A loop leucine stands out at this site on the PH domain of Dok-7 from Takifugu rubripes: the first helix of an 81-residue minibinder closes around it, while the second lies across neighbouring strands and loops. All structures here are computed, and all binding outcomes are predicted from them rather than measured.

Target: SVVVEGYARLRDGKKWKTRWLVLRKPSPVADCLLLLVFKDKSDKVQGNKERLSATLEELCGLEVGPWYEGVAFTLAILCLTQTTLLGFDSKEALLAWDARLRYSLG

Starting binder: DREKEVIREFIRNIREVPREIREEAARDPDAPVVIVFPVPGYGGIAKGFSPRSRRAIRQLKDYLSFWVSSYPNYELVFVDD

Predicted complex (target, then binder):
Amino acid sequence: SVVVEGYARLRDGKKWKTRWLVLRKPSPVADCLLLLVFKDKSDKVQGNKERLSATLEELCGLEVGPWYEGVAFTLAILCLTQTTLLGFDSKEALLAWDARLRYSLG
Amino acid sequence: DREKEVIREFIRNIREVPREIREEAARDPDAPVVIVFPVPGYGGIAKGFSPRSRRAIRQLKDYLSFWVSSYPNYELVFVDD
Repeated sequence: SVVVEGYARLRDGKKWKTRWLVLRKPSPVADCLLLLVFKDKSDKVQGNKERLSATLEELCGLEVGPWYEGVAFTLAILCLTQTTLLGFDSKEALLAWDARLRYSLG
Repeated sequence: DREKEVIREFIRNIREVPREIREEAARDPDAPVVIVFPVPGYGGIAKGFSPRSRRAIRQLKDYLSFWVSSYPNYELVFVDD
């Protein structure tokens, strides 16, 4: 089921890129997340292939981050296999994503 | 296994960085601070780690630079152990 979805900035190498992100759990008892990355909402709605997918396994934590390169509201998803950096245009969006992710992960 | 344990320890140390930066900035905001992390793979310890694990370590180093760049009086030094 979907934990949270929407537009967010995704750190891709040295740049923030705006994407439609879908974070979902593979099952209600899963302790990992599936991240699906679409160029925009219409790609997701039309069932087009995601630009990227990743399984966020071995989650170690969520960290609200600092301002960085023009993005004031950042969130890091820290996993043993990768680090996912998200950015938001408002504090309200950051807090909503942080809260939903924390609730879903227990 | 050994690769995961090394990365887990690195993450544990990284999660302390925001607190350390806040504490040092409160004590003396003008003093430069060198934050030293034991980092698997610098100087060879990650030699032989999978490409996925080496990428994970690189992403963690990028995340640390993220925090350090928010506090220009800090310098991050990675030390192979």

That leucine is target L80. Each variant changes the binder and is ranked against the reference, the best design so far, which is initially the starting binder.

Q: Binder Y63 rests on target A76, L78 and L85. What does Y63→T do to affinity?

A: It sharply reduces predicted affinity, leaving no reliable pose. Threonine is probably too short to cover this hydrophobic patch.

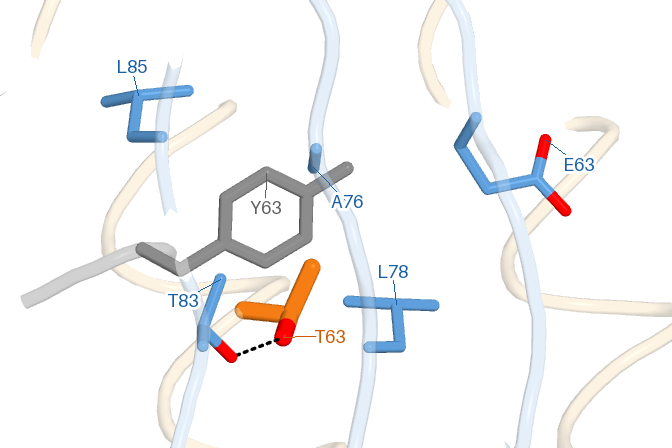
Y63→T, with the old side chain gray, the new one orange, and target residues including A76, L78 and L85 blue. Here and below, any dashes link polar atoms that lie close in one sampled model; some don't hold up in repeat predictions, and the text doesn't count them.

Q: Binder R8 touches target L80, and Y63 covers that same patch. True or false: R8→K with Y63→F weakens binding.

A: True, predicted binding is far weaker, with no dependable pose. The tyrosine hydroxyl or arginine's reach may matter, but neither change is tested alone.

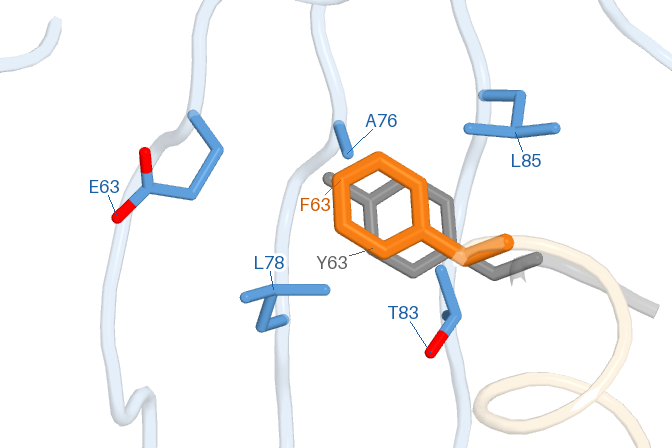
Y63→F beside target A76, L78 and L85.

Q: Binder K4 forms a salt bridge with target E58 and touches L80. Is K4→S stronger, weaker or unchanged?

A: About unchanged in the prediction, so the reference stays. Serine only grazes target L80, suggesting the bridge is dispensable in this design.

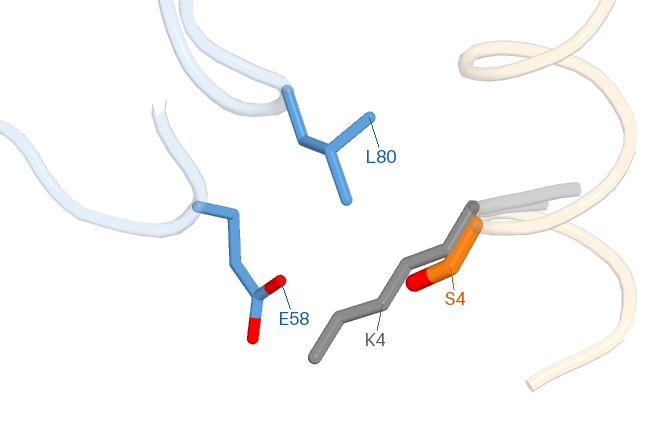
K4→S near target E58 and L80.

Q: Binder R52 touches target T81, while Q59 meets target Q82 and hydrogen-bonds to the T83 backbone. Does R52→Y with Q59→H make a stronger partner?

A: No, a weaker one is predicted, and its placement is uncertain. Disturbing the backbone hydrogen bond is one possible cause.

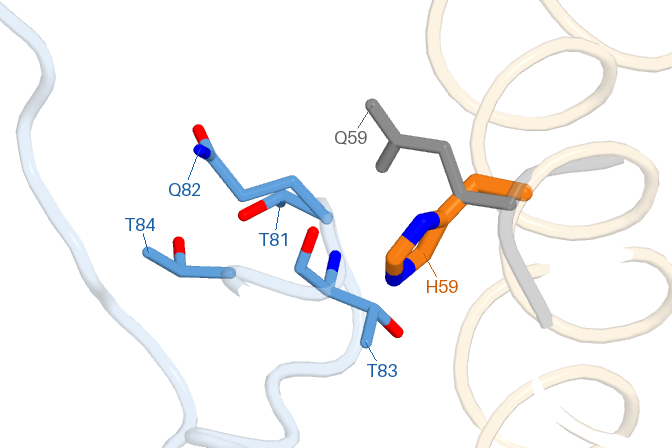
Q59→H, overlaid on the reference pose, near target Q82 and T83.

Q: Binder R15 pairs with target E63, touches L78 and hydrogen-bonds to the C60 backbone; binder S69 grazes target Y68. How do R15→M and S69→V affect affinity?

A: Predicted affinity barely moves, and neither is kept. Methionine lies against target G61 and L78, and valine against Y68, so nonpolar contact may offset the lost polar bonds.

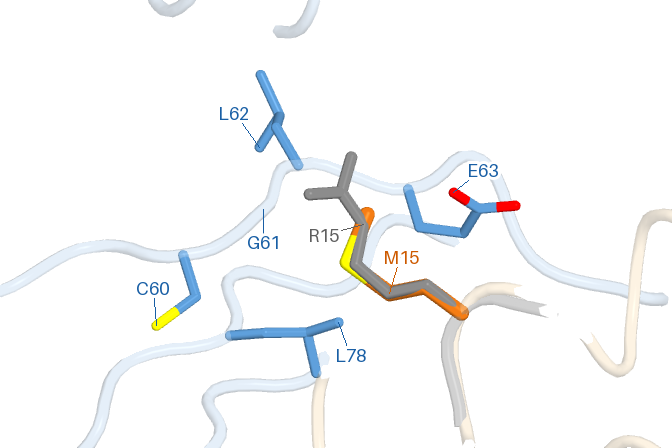
R15→M beside target C60, G61, E63 and L78.

Q: Binder I7 leans on target L80, and L60 brushes target L78 and T83. True or false: I7→R with L60→M weakens binding.

A: True, by a large predicted margin, and no clear pose emerges. Placing a charge against leucine is a plausible cost, though methionine may contribute.

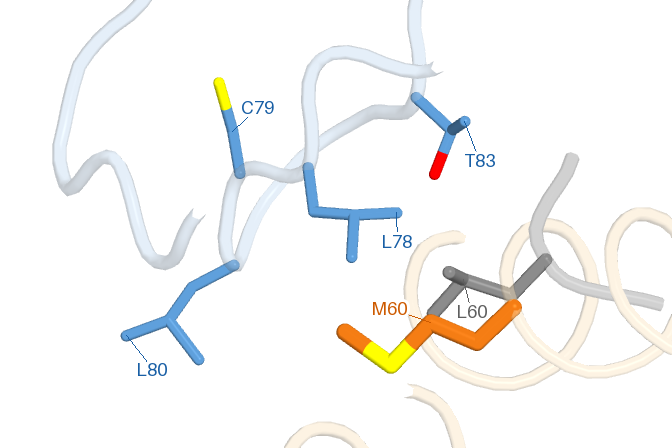
L60→M near target L78, L80 and T83.

Q: Binder K4 contacts target E58 and L80, and S69 skims target Y68. Where does K4→L with S69→Q belong: stronger, weaker or unchanged?

A: Much weaker, as modelled, without a trustworthy pose. Since serine is tolerated at position 4, losing the salt bridge seems an incomplete explanation.

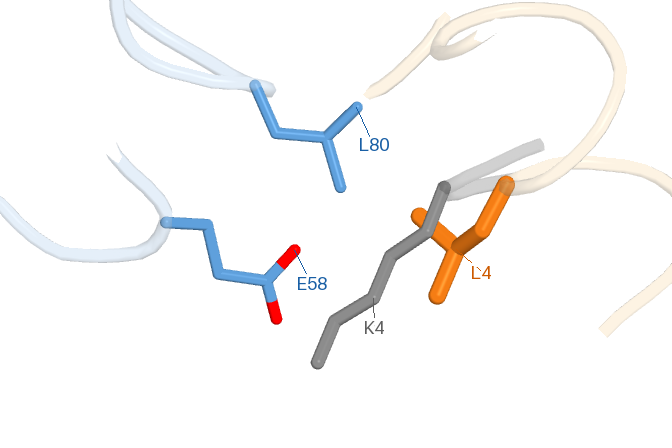
K4→L beside target E58 and L80.

Q: Binder S65 has no lasting target contact, and binder W67 lies on target G65 and P66. Does S65→A with W67→F give a stronger partner?

A: Yes, it is predicted stronger and becomes the reference. Phenylalanine keeps tryptophan's contacts, and binder R22 gains a hydrogen bond to the target V64 backbone. The smaller ring may seat better, or alanine may steady the helix.

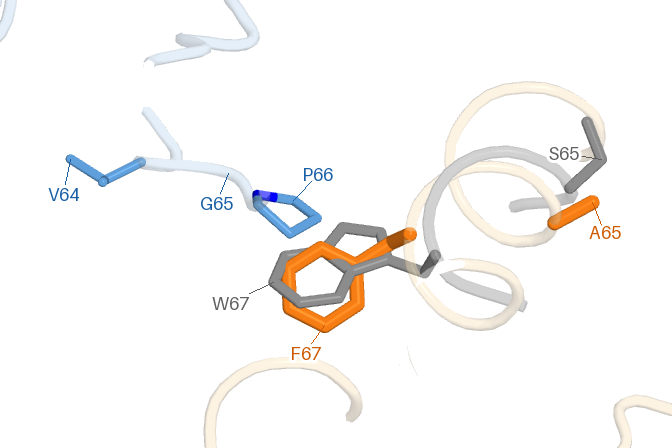
W67→F and S65→A with target V64, G65 and P66.

Q: Binder I7 touches target L80, and Q59 holds target Q82 and T83. What do I7→Y and Q59→L do to affinity?

A: Computed affinity falls steeply, and the pose is unresolved. Leucine's side chain cannot hydrogen-bond, and tyrosine may crowd target L80.

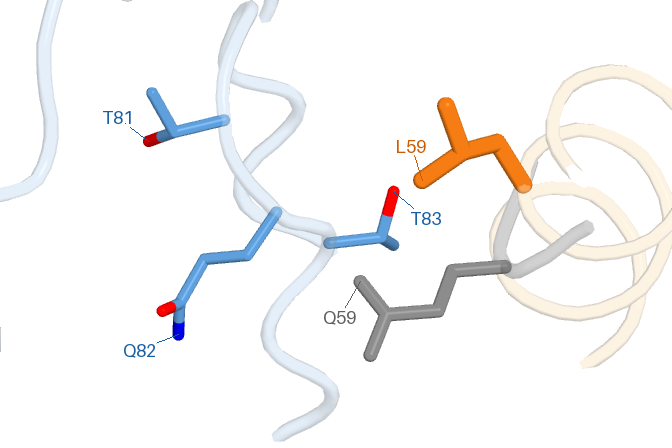
Q59→L, overlaid on the reference pose, near target T81, Q82 and T83.

Q: Binder Q59 bonds to target T83, and F66 sits among target P66, Y68, T74 and L85. True or false: Q59→S with F66→Q weakens binding.

A: True, the predicted loss is large, with no reliable placement. Serine may fall short of the backbone, while polar glutamine probably suits the ring's surroundings poorly.

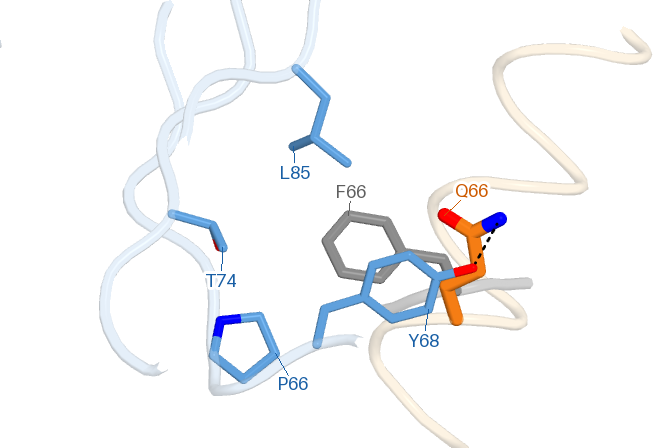
F66→Q among target P66, Y68, T74 and L85.

Q: With binder F66 in that same pocket, is F66→V alone stronger, weaker or unchanged?

A: Weaker, by prediction. Valine retains only target Y68, and binder Y63 loses target L78. The ring's reach apparently helps seat the second helix.

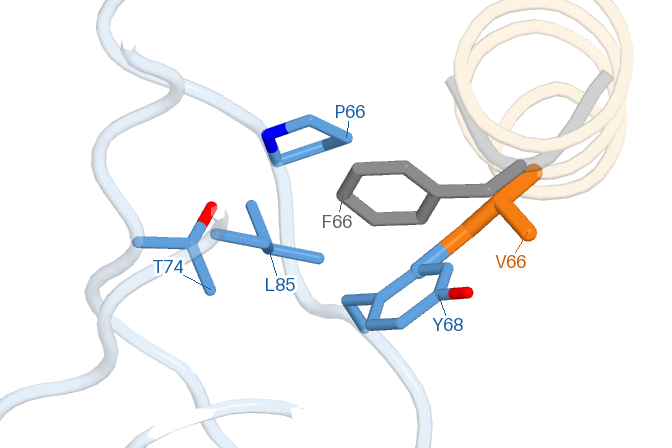
F66→V among target P66, Y68, T74 and L85.

Q: Binder R22 hydrogen-bonds to the target V64 backbone. Does R22→H offer a stronger partner?

A: Yes, predicted binding improves, and this becomes the reference. Histidine rests against target W67, while binder F66 gains target W16 and binder Y71 gains target Y68. This packing may outweigh the lost bond.

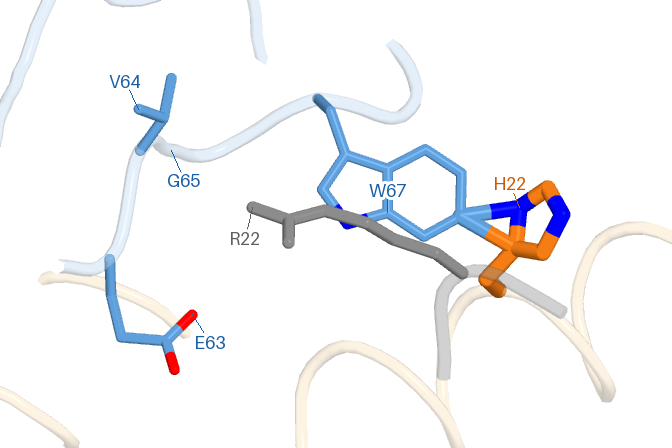
R22→H near target V64 and W67.

Q: Binder P18 makes no consistent contact, and H22 touches target W67. What happens to affinity with P18→L and H22→M?

A: Predicted affinity rises greatly, and both enter the reference. Leucine meets target E63, methionine only brushes target W67, and binder R19 gains a salt bridge to E63. Removing proline may regularize the first helix, though neither change is isolated.

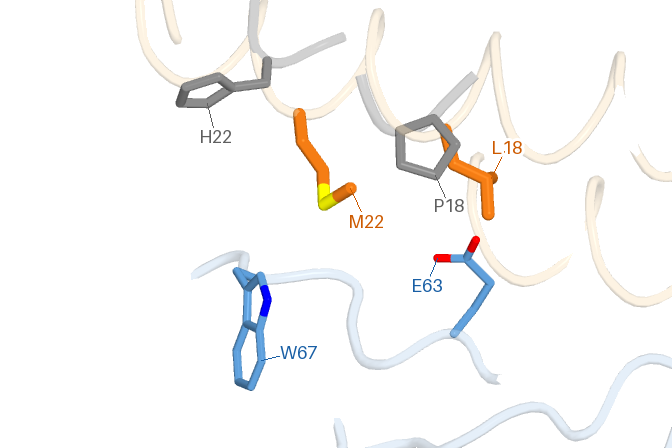
P18→L and H22→M with target E63 and W67.

Q: Binder R19 now pairs with target E63. True or false: R19→M weakens binding.

A: True, modelled binding is much weaker. Methionine finds no stable contact, which suggests that the charge pair is valuable.

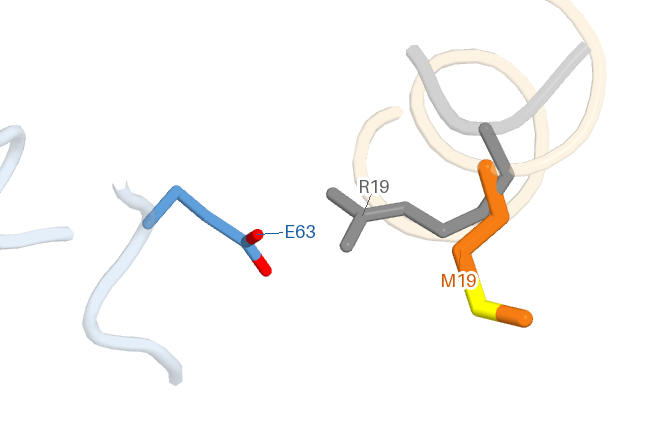
R19→M near target E63.

Q: Binder R8 touches target L80, and F66 now reaches target W16, T74 and L85. Is R8→K with F66→L stronger, weaker or unchanged?

A: Far weaker in the prediction. Lysine keeps target L80 and pairs with E58, but leucine touches only target Y68. Losing the ring is the likelier cause, given the valine result.

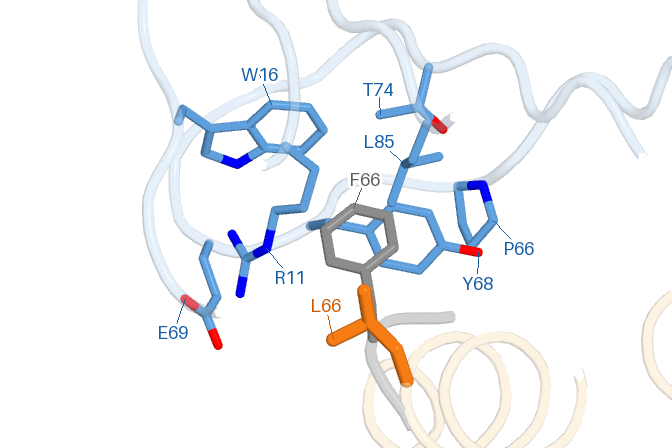
F66→L with target W16, Y68, T74 and L85.

Q: Binder R19 bridges to target E63, and F66 contacts target W16, T74 and L85. Does R19→S with F66→A make a stronger partner?

A: No, a much weaker one is expected. Serine loses the bridge and alanine reaches only target Y68, so both helices probably lose support.

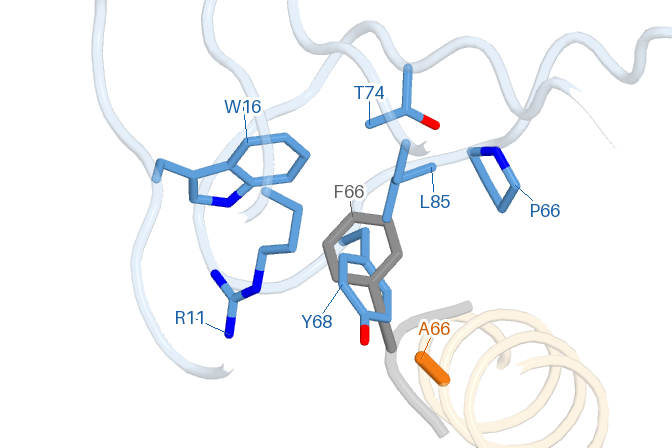
F66→A with target W16, Y68, T74 and L85.

Q: Binder R15 engages target C60, E63 and L78, while R52 grazes target T81. How do R15→K and R52→E alter affinity?

A: They lower predicted affinity. Lysine keeps the backbone bond but loses target L78, neither it nor binder R19 forms a salt bridge to E63, and glutamate makes no lasting contact. Arginine may organize this cluster better, although the charge reversal could also matter.

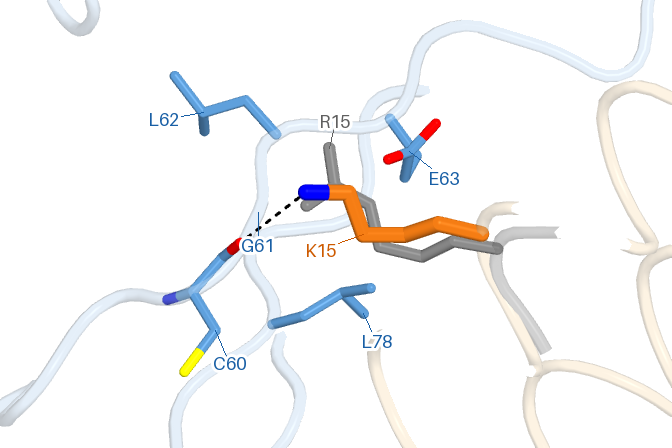
R15→K beside target C60, E63 and L78.

Q: Binder K4 pairs with target E58 and leans on L80. Does K4→M count as stronger, weaker or unchanged?

A: Much weaker, as computed. Methionine keeps only target L80, and binder R8 takes over the bridge to E58. Leucine here also accompanies a loss while serine is tolerated earlier, so a bulky nonpolar residue may fit poorly; the contacts do not fully explain it.

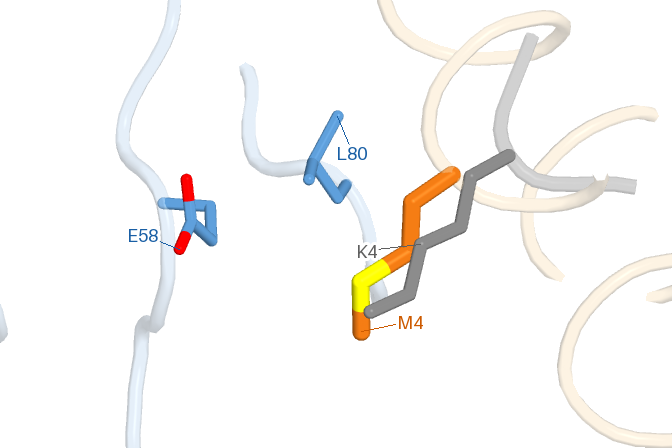
K4→M beside target E58 and L80.

The best design overall carries P18→L, R22→M, S65→A and W67→F, and is predicted to bind far better than the start, with a confidently modelled interface.

Final binder: DREKEVIREFIRNIREVLREIMEEAARDPDAPVVIVFPVPGYGGIAKGFSPRSRRAIRQLKDYLAFFVSSYPNYELVFVDD

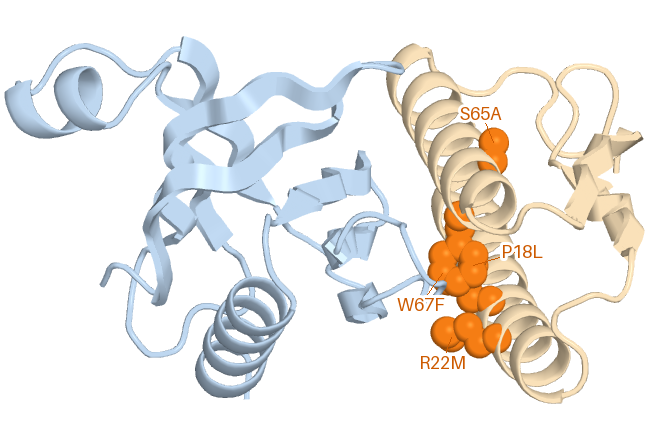
The final complex, with the target pale blue, the binder pale orange and side chains that differ from the start as orange spheres.

For this target, the predictions favor a hydrophobic core flanked by positive charges. On the binder's first helix, that means nonpolar I7 and I11 against target L80, K4 beside target E58, and arginines at 15 and 19 for target E63. Leucine at 18 with methionine at 22 is favored over proline with histidine.

On the second helix, they favor Y63 over target A76, L78 and L85, F66 reaching target W16, T74 and L85, and F67, accompanied by A65, on target G65 and P66. Binder Q59 supplies a hydrogen bond to the target backbone that seems worth keeping, though it is never changed alone. The predictions argue most clearly against smaller, nonaromatic residues at binder positions 63 and 66, and against replacing the charges at 4 and 19 with nonpolar side chains.